Engineer: The target is a DUF2867 domain-containing protein from Burkholderiaceae, possibly a single domain of it, and the binder is a 64-residue minibinder.

Target sequence: MDTMADRTASPAPFLEHYTFYERHEAAVGDAPPSRVIEAVAAFDMRDDPVIDALLRVREWPERLVQRMGGKPCEPFDLSAFTPLHRDDRELTFGLAGRFWRPDFGLVKVADAAAFIALTRADIARLVLRFRVPEGGPSGTRLVTETFVDCPSFGTKALMTPYWFAIRASSGWIRKRTLAGVARALATQP

Starting binder: PSIYELLSEVSSALPKLLSSDDEDDDERRAREILELSQRVIDEAGDDEEEIYLVAKFFRFIVFI

Predicted starting complex, target first:
Amino acid sequence: MDTMADRTASPAPFLEHYTFYERHEAAVGDAPPSRVIEAVAAFDMRDDPVIDALLRVREWPERLVQRMGGKPCEPFDLSAFTPLHRDDRELTFGLAGRFWRPDFGLVKVADAAAFIALTRADIARLVLRFRVPEGGPSGTRLVTETFVDCPSFGTKALMTPYWFAIRASSGWIRKRTLAGVARALATQP
Amino acid sequence: PSIYELLSEVSSALPKLLSSDDEDDDERRAREILELSQRVIDEAGDDEEEIYLVAKFFRFIVFI
Repeated sequence: MDTMADRTASPAPFLEHYTFYERHEAAVGDAPPSRVIEAVAAFDMRDDPVIDALLRVREWPERLVQRMGGKPCEPFDLSAFTPLHRDDRELTFGLAGRFWRPDFGLVKVADAAAFIALTRADIARLVLRFRVPEGGPSGTRLVTETFVDCPSFGTKALMTPYWFAIRASSGWIRKRTLAGVARALATQP
Repeated sequence: PSIYELLSEVSSALPKLLSSDDEDDDERRAREILELSQRVIDEAGDDEEEIYLVAKFFRFIVFI
């Protein structure tokens, strides 16, 4: 089954439609939801040496393009994400660009209103959401979700091979991130 | 070794580095990931076609 199935009625935030979806979750003990969101916001992925190495490798396509004498590319970093929403149970970010390109093709987006309004046919939009759903039988859980909107057939065709090529590494990074957040919560009162 | 041989080496080695969880050797794995990637970058040198090939390769195997 290759269709998106979200039977928990978890609609995509800030996107009318989306093409790709990925979800991961982990138990985070009995921490209050607001503390979980604070831990996510404070989490430094570069403290994990393997994640840090992958982030450095991700920077290299832009640096390689610069070596060819092309236009200077702005480095990809966390400041490229646009904060979209935060409350006691949710932390949500947006990103827009041509992600399949070696230079990643990022488009600067000032705020949530600009993100919603960005409907260019050649630009994919990504929403990264961290949320703490209502408690379940196993205690508090942290869910991470990625939504990608491809507004045209052309953009979908370009993004599809890329999306599927990166499934394993993307999933692995998310699992390490969730485990890191869980460990940070366990060491704080 | 040619650029194509190095890319083949990375393609076979990188999944093992990413999937291994057998101990506290994360620092060695991180170092190996960077070293393999840097060898590919160095081999491409200033060859425009090889630089684009390497950039596409890295974009295709590493994402946020």

What does the site look like?

Analyst: It is mostly helical and hydrophobic, with arginines scattered through it. One target stretch runs from Met45 to Met68, another from Tyr162 to Arg176, and loops contribute Phe76, Pro102 and Phe104. The binder meets it with three helices and a short tail. Every structure and outcome here is a computed prediction, with no measurement behind it.

Engineer: Binder Gln38, in helix 2, just grazes target Trp60. Is the Gln38Glu variant going to bind worse?

Analyst: No, it is predicted to bind better, and becomes the incumbent. Glu38 lightly touches target Arg56 and Trp60. A negative charge near that arginine may help, though no salt bridge appears. Elsewhere, binder Asp26 is no longer close to the like charge of target Asp48.

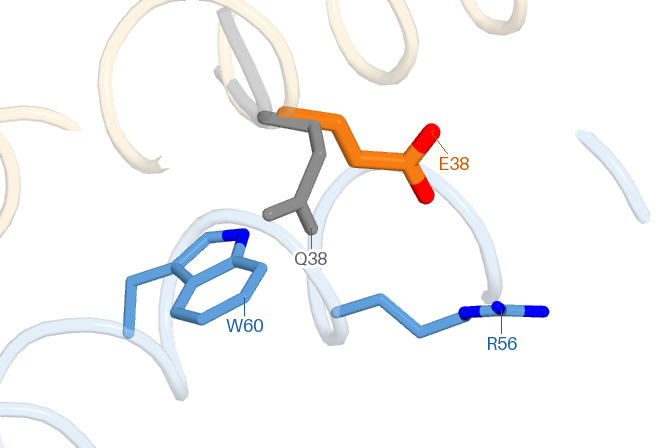
Gln38Glu beside target Arg56 and Trp60, with the old side chain gray, the new one orange and target residues blue. Throughout, dashed lines are the polar contacts of just the one model drawn; only those that persist from model to model count as bonds in the text.

Engineer: In the binder's tail, Phe63 rests against target Phe104, Tyr162 and Ile166. Does Phe63Gly represent an improvement?

Analyst: No, a predicted regression, so Phe63 stays. Glycine makes a backbone hydrogen bond to target Arg58, which probably cannot repay the loss of a ring among hydrophobic neighbors.

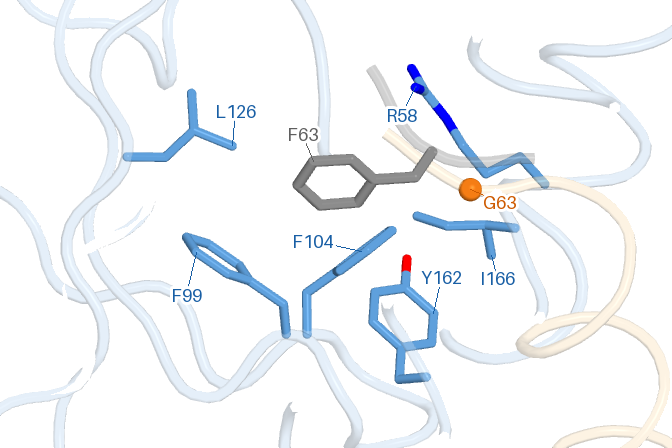
Phe63Gly with target Arg58, Phe104, Tyr162 and Ile166.

Engineer: Binder Ile51, in helix 3, touches target Leu64 and Met68. Does Ile51Met weaken binding?

Analyst: No, the prediction is that it strengthens it, and Met51 is kept. It lies against target Trp60 and Leu64, and binder Val54 also reaches Trp60. A longer, flexible side chain plausibly fits this nonpolar surface more closely than a branched one.

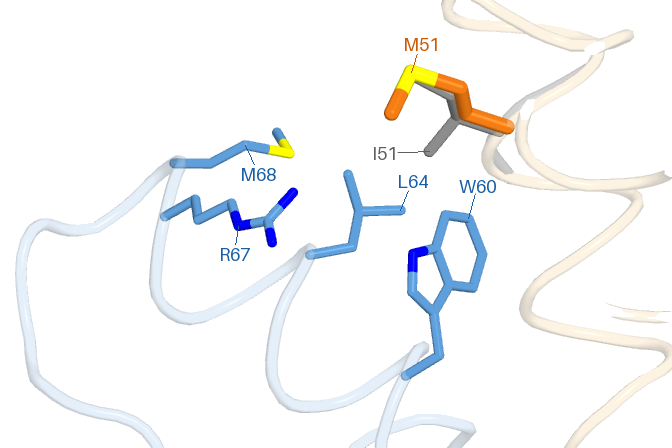
Ile51Met with target Trp60, Leu64, Arg67 and Met68.

Engineer: Leu18, in binder helix 1, sits against target Ala168, Ser169 and Trp172, with a backbone hydrogen bond to that tryptophan. Is binding better after Leu18Ala, or not?

Analyst: Not. It is predicted to be far worse, and the incumbent stands. The variant has no dependable placement on the target, so its contacts can't be read. A methyl group is presumably too short to cover this patch.

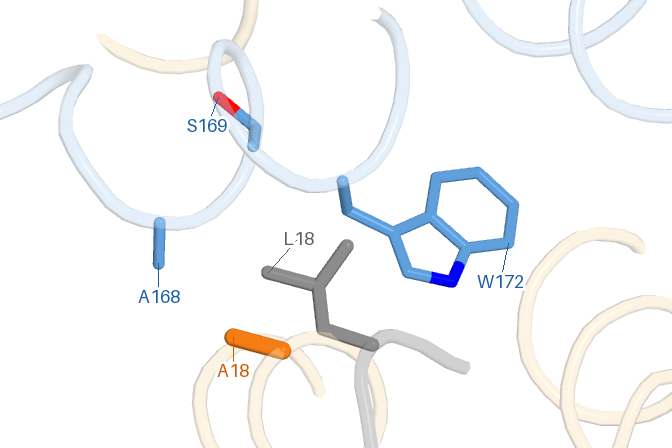
Leu18Ala with target Ala168, Ser169 and Trp172.

Engineer: Binder Ile61, at the end of helix 3, touches target Leu54 and Val57, and its backbone hydrogen-bonds to Ser169. Gain, loss or no change from Ile61Leu?

Analyst: A predicted loss, so Ile61 remains. Leucine keeps the hydrogen bond but misses both hydrophobic partners. The two side chains are the same size, so their different branching likely matters in this arrangement.

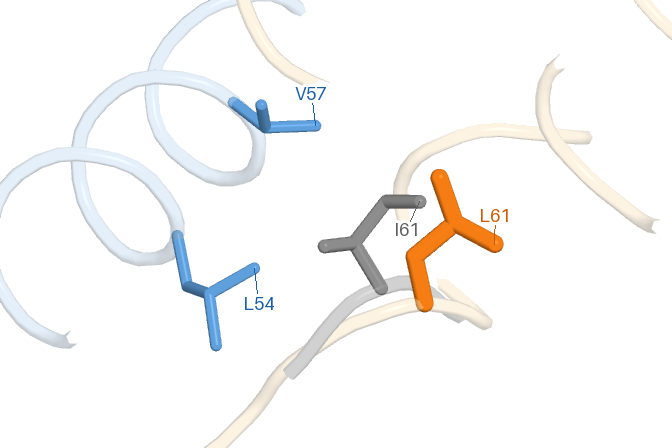
Ile61Leu with target Leu54 and Val57.

Engineer: Ile41, in binder helix 2, leans on target Trp60. Is the Ile41Val variant going to bind worse?

Analyst: No, better by the prediction, and it takes over as incumbent. Val41 touches target Leu64 as well as Trp60. Binder Ser37 gains a hydrogen bond to Trp60, Leu34 reaches target Val57, and Met51 reaches target Met68. Trimming one carbon may let the helices settle more snugly.

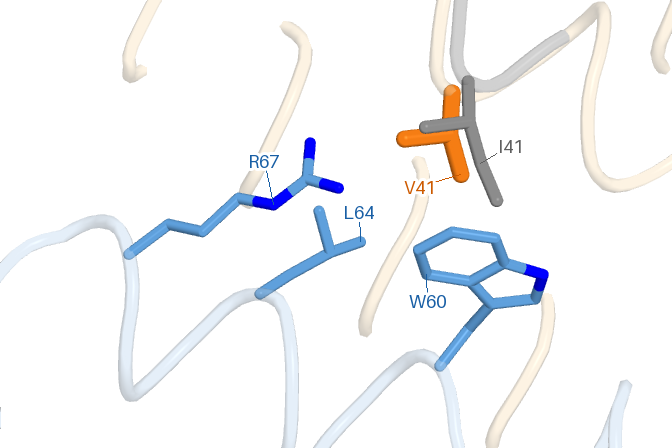
Ile41Val with target Trp60, Leu64 and Arg67.

Engineer: Binder Phe63 now lies among target Phe99, Leu126, Tyr162 and Ile166. Does Phe63Ser improve binding?

Analyst: No, it is a large predicted regression and is dropped. Serine retains only Ile166. Like glycine, it probably leaves a hydrophobic pocket underfilled, and its hydroxyl is poorly suited to those surroundings.

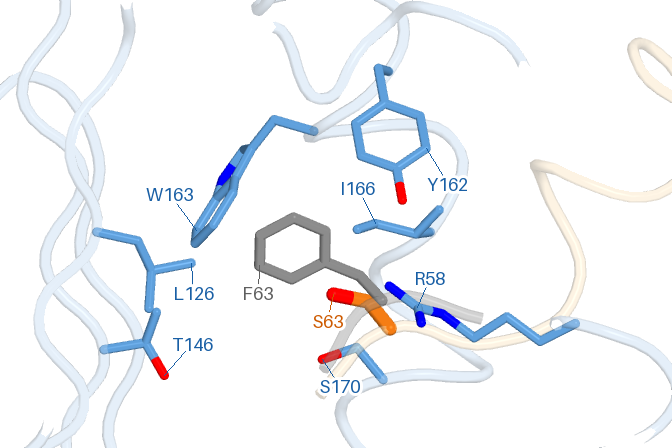
Phe63Ser with target residues including Arg58, Leu126, Tyr162 and Ile166.

Engineer: Leu34, in binder helix 2, covers target Ala53, Arg56 and Val57. Does Leu34Ser weaken binding?

Analyst: Yes, severely in the prediction, so Leu34 stays. No trustworthy arrangement of the complex emerges. A small polar residue likely cannot replace leucine against two nonpolar side chains and the carbon stem of an arginine.

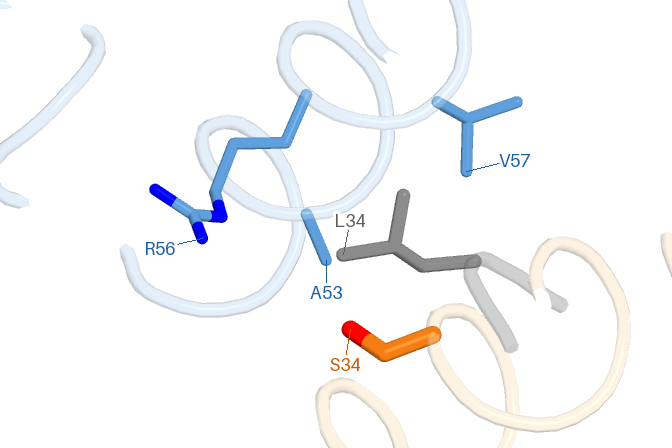
Leu34Ser with target Ala53, Arg56 and Val57.

Engineer: One turn earlier, binder Ala30 touches target Val50. Is binding better after Ala30Lys, or not?

Analyst: Not. Predicted binding is much worse, the docking is uncertain, and the edit is discarded. Alanine probably suits a spot where the two helices pass closely, leaving little room for a long, charged side chain.

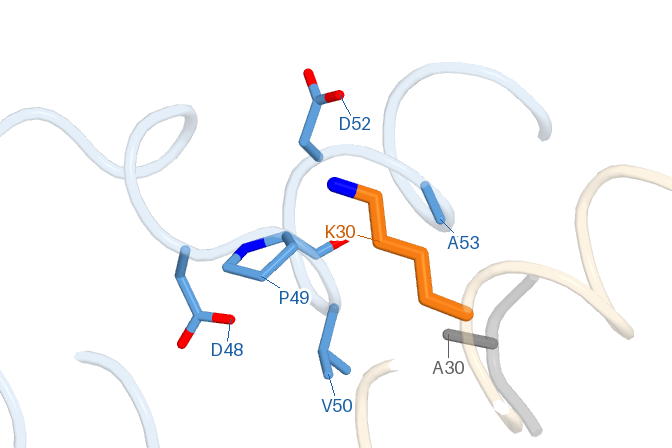
Ala30Lys laid onto the earlier design's pose, with target Asp48, Pro49, Val50, Asp52 and Ala53.

Engineer: Phe58, in binder helix 3, contacts target Val57, Trp60 and Pro61. Gain, loss or no change from Phe58Val?

Analyst: A heavy predicted loss, with no reliable binding position, so Phe58 is retained. Valine is still hydrophobic, which suggests that this spot needs the ring's reach and broad face. Valine is also less comfortable in a helix.

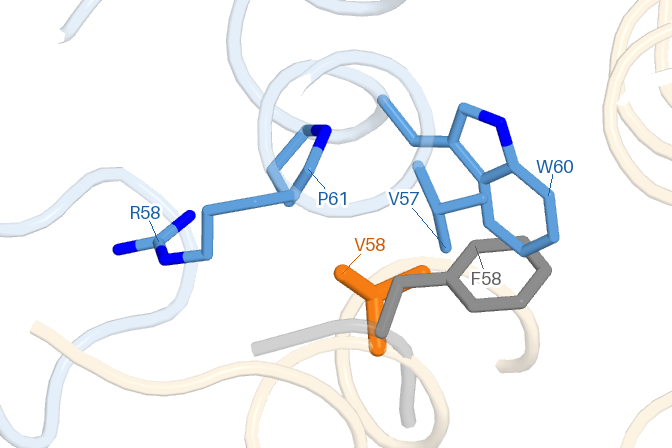
Phe58Val with target Val57, Arg58, Trp60 and Pro61.

Engineer: Asp26, in binder helix 2, forms a salt bridge with target Arg176. Is the Asp26Phe variant going to bind worse?

Analyst: Yes, it is expected to bind far worse, and the incumbent holds. Its placement is too uncertain to show why. The edit removes a charge and adds a bulky, rigid ring that may not fit, and this candidate cannot separate those effects.

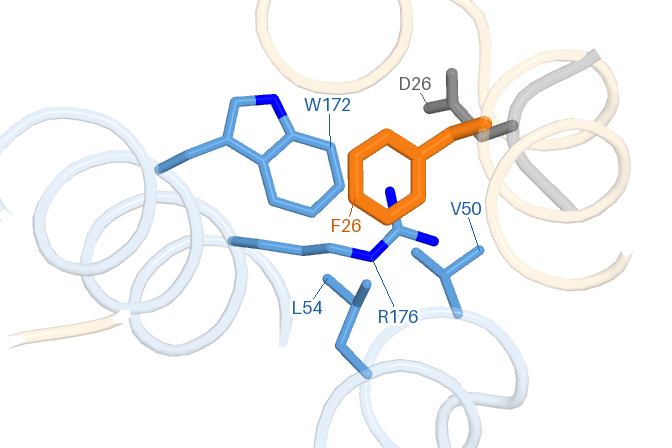
Asp26Phe laid onto the earlier design's pose, with target Val50, Leu54, Trp172 and Arg176.

Engineer: Binder Val54, in helix 3, rests on target Leu64. Does Val54Arg represent an improvement?

Analyst: No, a steep predicted regression, so Val54 stays. Again there is no credible bound arrangement. Arginine presumably forces bulk and charge into a hydrophobic contact, and might disturb the binder's own fold too.

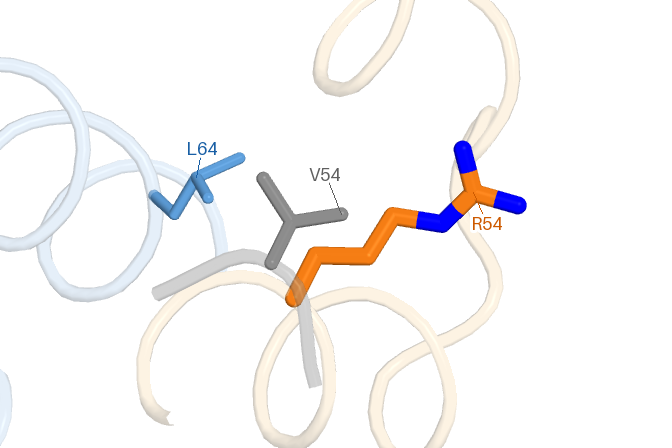
Val54Arg with target Leu64.

Engineer: Binder Leu18 still lies against target Ala168, Ser169 and Trp172. Does Leu18Met weaken binding?

Analyst: No, predicted binding strengthens, making this the incumbent. Met18 keeps all three partners and shows the backbone hydrogen bond to Trp172 that leucine has in an earlier design. Binder Leu17 also reaches target Val50. Taken with the alanine result, this suggests a need for a sizable nonpolar side chain, with methionine's flexibility perhaps refining the fit.

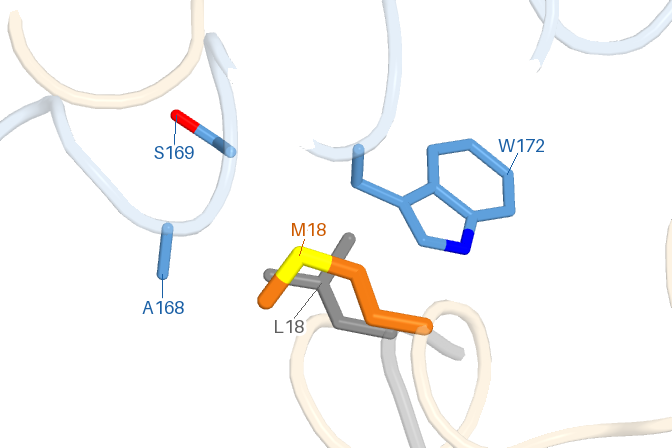
Leu18Met with target Ala168, Ser169 and Trp172.

Engineer: Binder Asp26 still pairs with target Arg176. Binder Arg59, in helix 3, touches target Pro102 and Tyr162, and makes hydrogen bonds involving backbone atoms with Arg58, Trp100 and Tyr162. Is binding better after Asp26Ile + Arg59Ser, or not?

Analyst: Better, yes, as predicted, and both edits carry forward. Ile26 nestles against target Val50 and Trp172, while binder Glu23 takes over the salt bridge to Arg176. Ser59 keeps the Pro102 contact and the backbone hydrogen bond to Tyr162. Neither edit can be credited alone. Still, Asp26 is evidently replaceable here, so phenylalanine's trouble may lie in its size or shape.

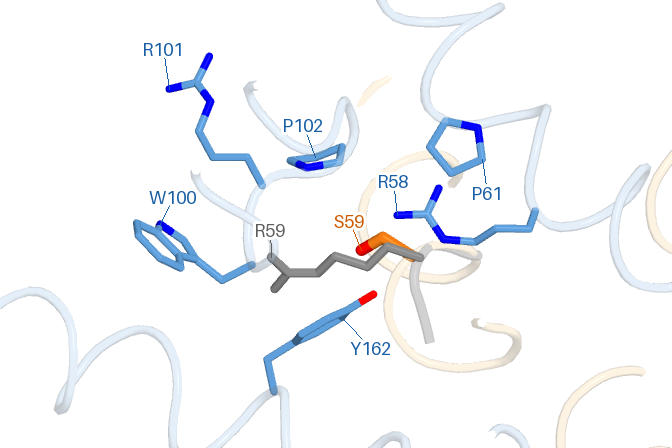
Arg59Ser with target Arg58, Pro61, Trp100, Arg101, Pro102 and Tyr162.

Engineer: In this incumbent, binder Ile61 has only its backbone hydrogen bond to target Ser169. Gain, loss or no change from Ile61Leu now?

Analyst: No change is predicted, and Ile61 stays. Leucine keeps the same bond. The earlier penalty comes with losing target Leu54 and Val57, and isoleucine no longer touches them, so there is probably less to lose. An edit's effect can depend on the design around it.

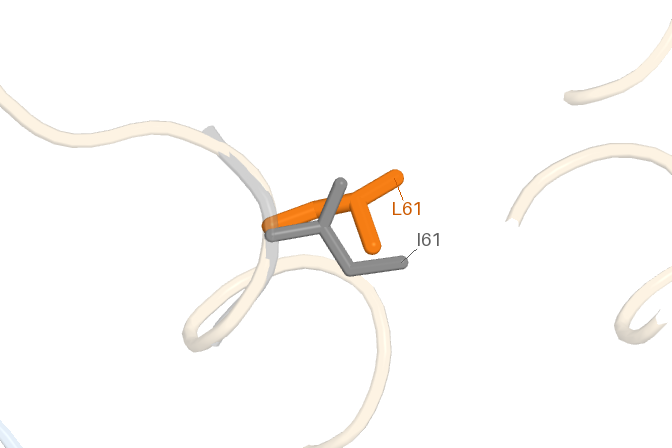
Ile61Leu, with no target residue close enough to be drawn.

Engineer: Ile64, at the tip of the binder's tail, touches target Met45 and Phe76. Is the Ile64Leu variant going to bind worse?

Analyst: No, about equally by the prediction, so the incumbent is unchanged. Leu64 in the binder instead brushes target Leu95 and Leu126. A chain end may be mobile enough to trade one hydrophobic perch for another at little cost.

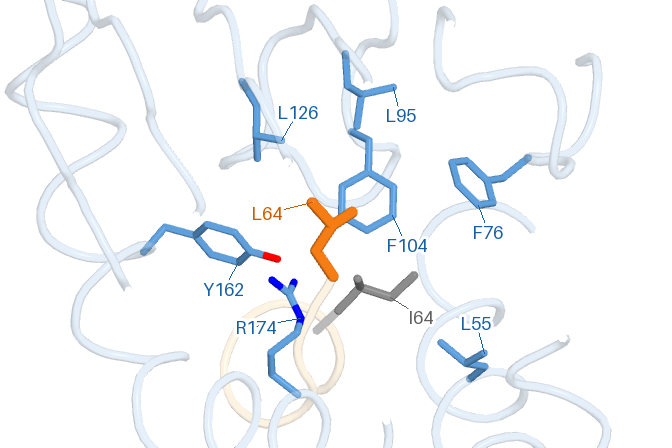
Ile64Leu with target residues including Phe76, Leu95 and Leu126.

Engineer: Ser19, in binder helix 1, has no consistent contact with the target. Does Ser19Ala represent an improvement?

Analyst: No; predicted binding is neither better nor worse, and Ser19 remains. Alanine makes no lasting contact either, which fits a position outside the interface.

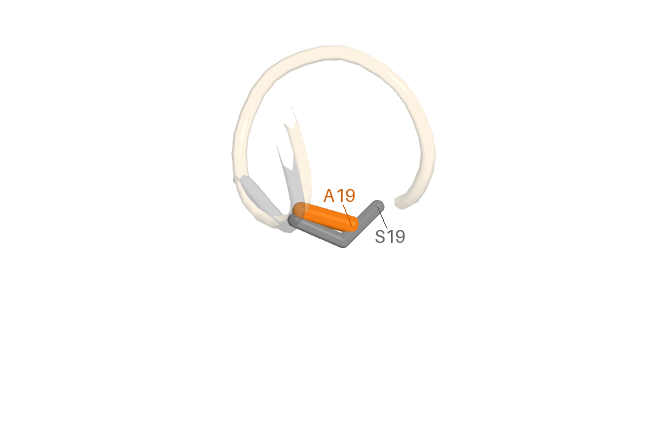
Ser19Ala, with no target residue near enough to be shown.

Engineer: Which design comes out best overall?

Analyst: The one carrying Leu18Met + Asp26Ile + Gln38Glu + Ile41Val + Ile51Met + Arg59Ser. It is predicted to bind far better than the start, and its interface is modelled with confidence.

Final binder: PSIYELLSEVSSALPKLMSSDDEDDIERRAREILELSERVVDEAGDDEEEMYLVAKFFSFIVFI

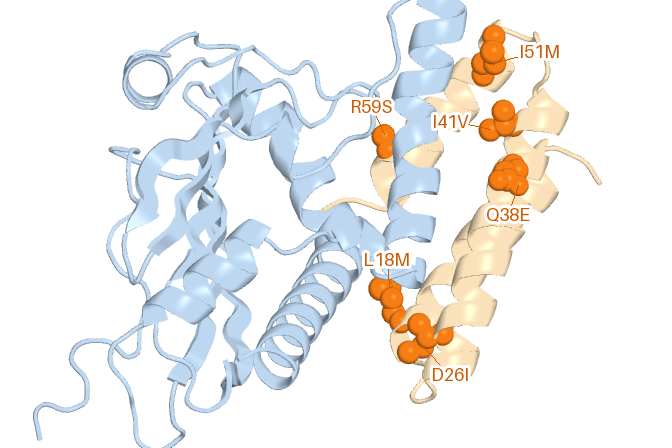
The final complex, with the target pale blue, the binder pale orange and side chains that differ from the start as orange spheres.

Engineer: So what does this target want from a binder?

Analyst: The predictions favor hydrophobic side chains sized to each spot. That means binder Met18 against target Trp172, Leu34 against Ala53 and Val57, Phe58 against Val57, Trp60 and Pro61, and Phe63 beside Tyr162 and Ile166. They favor a small residue at binder position 30, facing target Val50, and compact Val41 and Val54 with flexible Met51 around target Leu64.

Among polar groups, they favor binder Glu38 near target Arg56, and the best design pairs binder Glu23 with target Arg176. Binder Ile26 and Ser59 are supported only together. Positions 19 and 64 accept the conservative swaps tried, while 61 does so only where its side chain has no packing to lose.

They disfavor shrinking binder positions 18, 34, 58 or 63, placing long, charged side chains at 30 or 54, and putting phenylalanine at 26.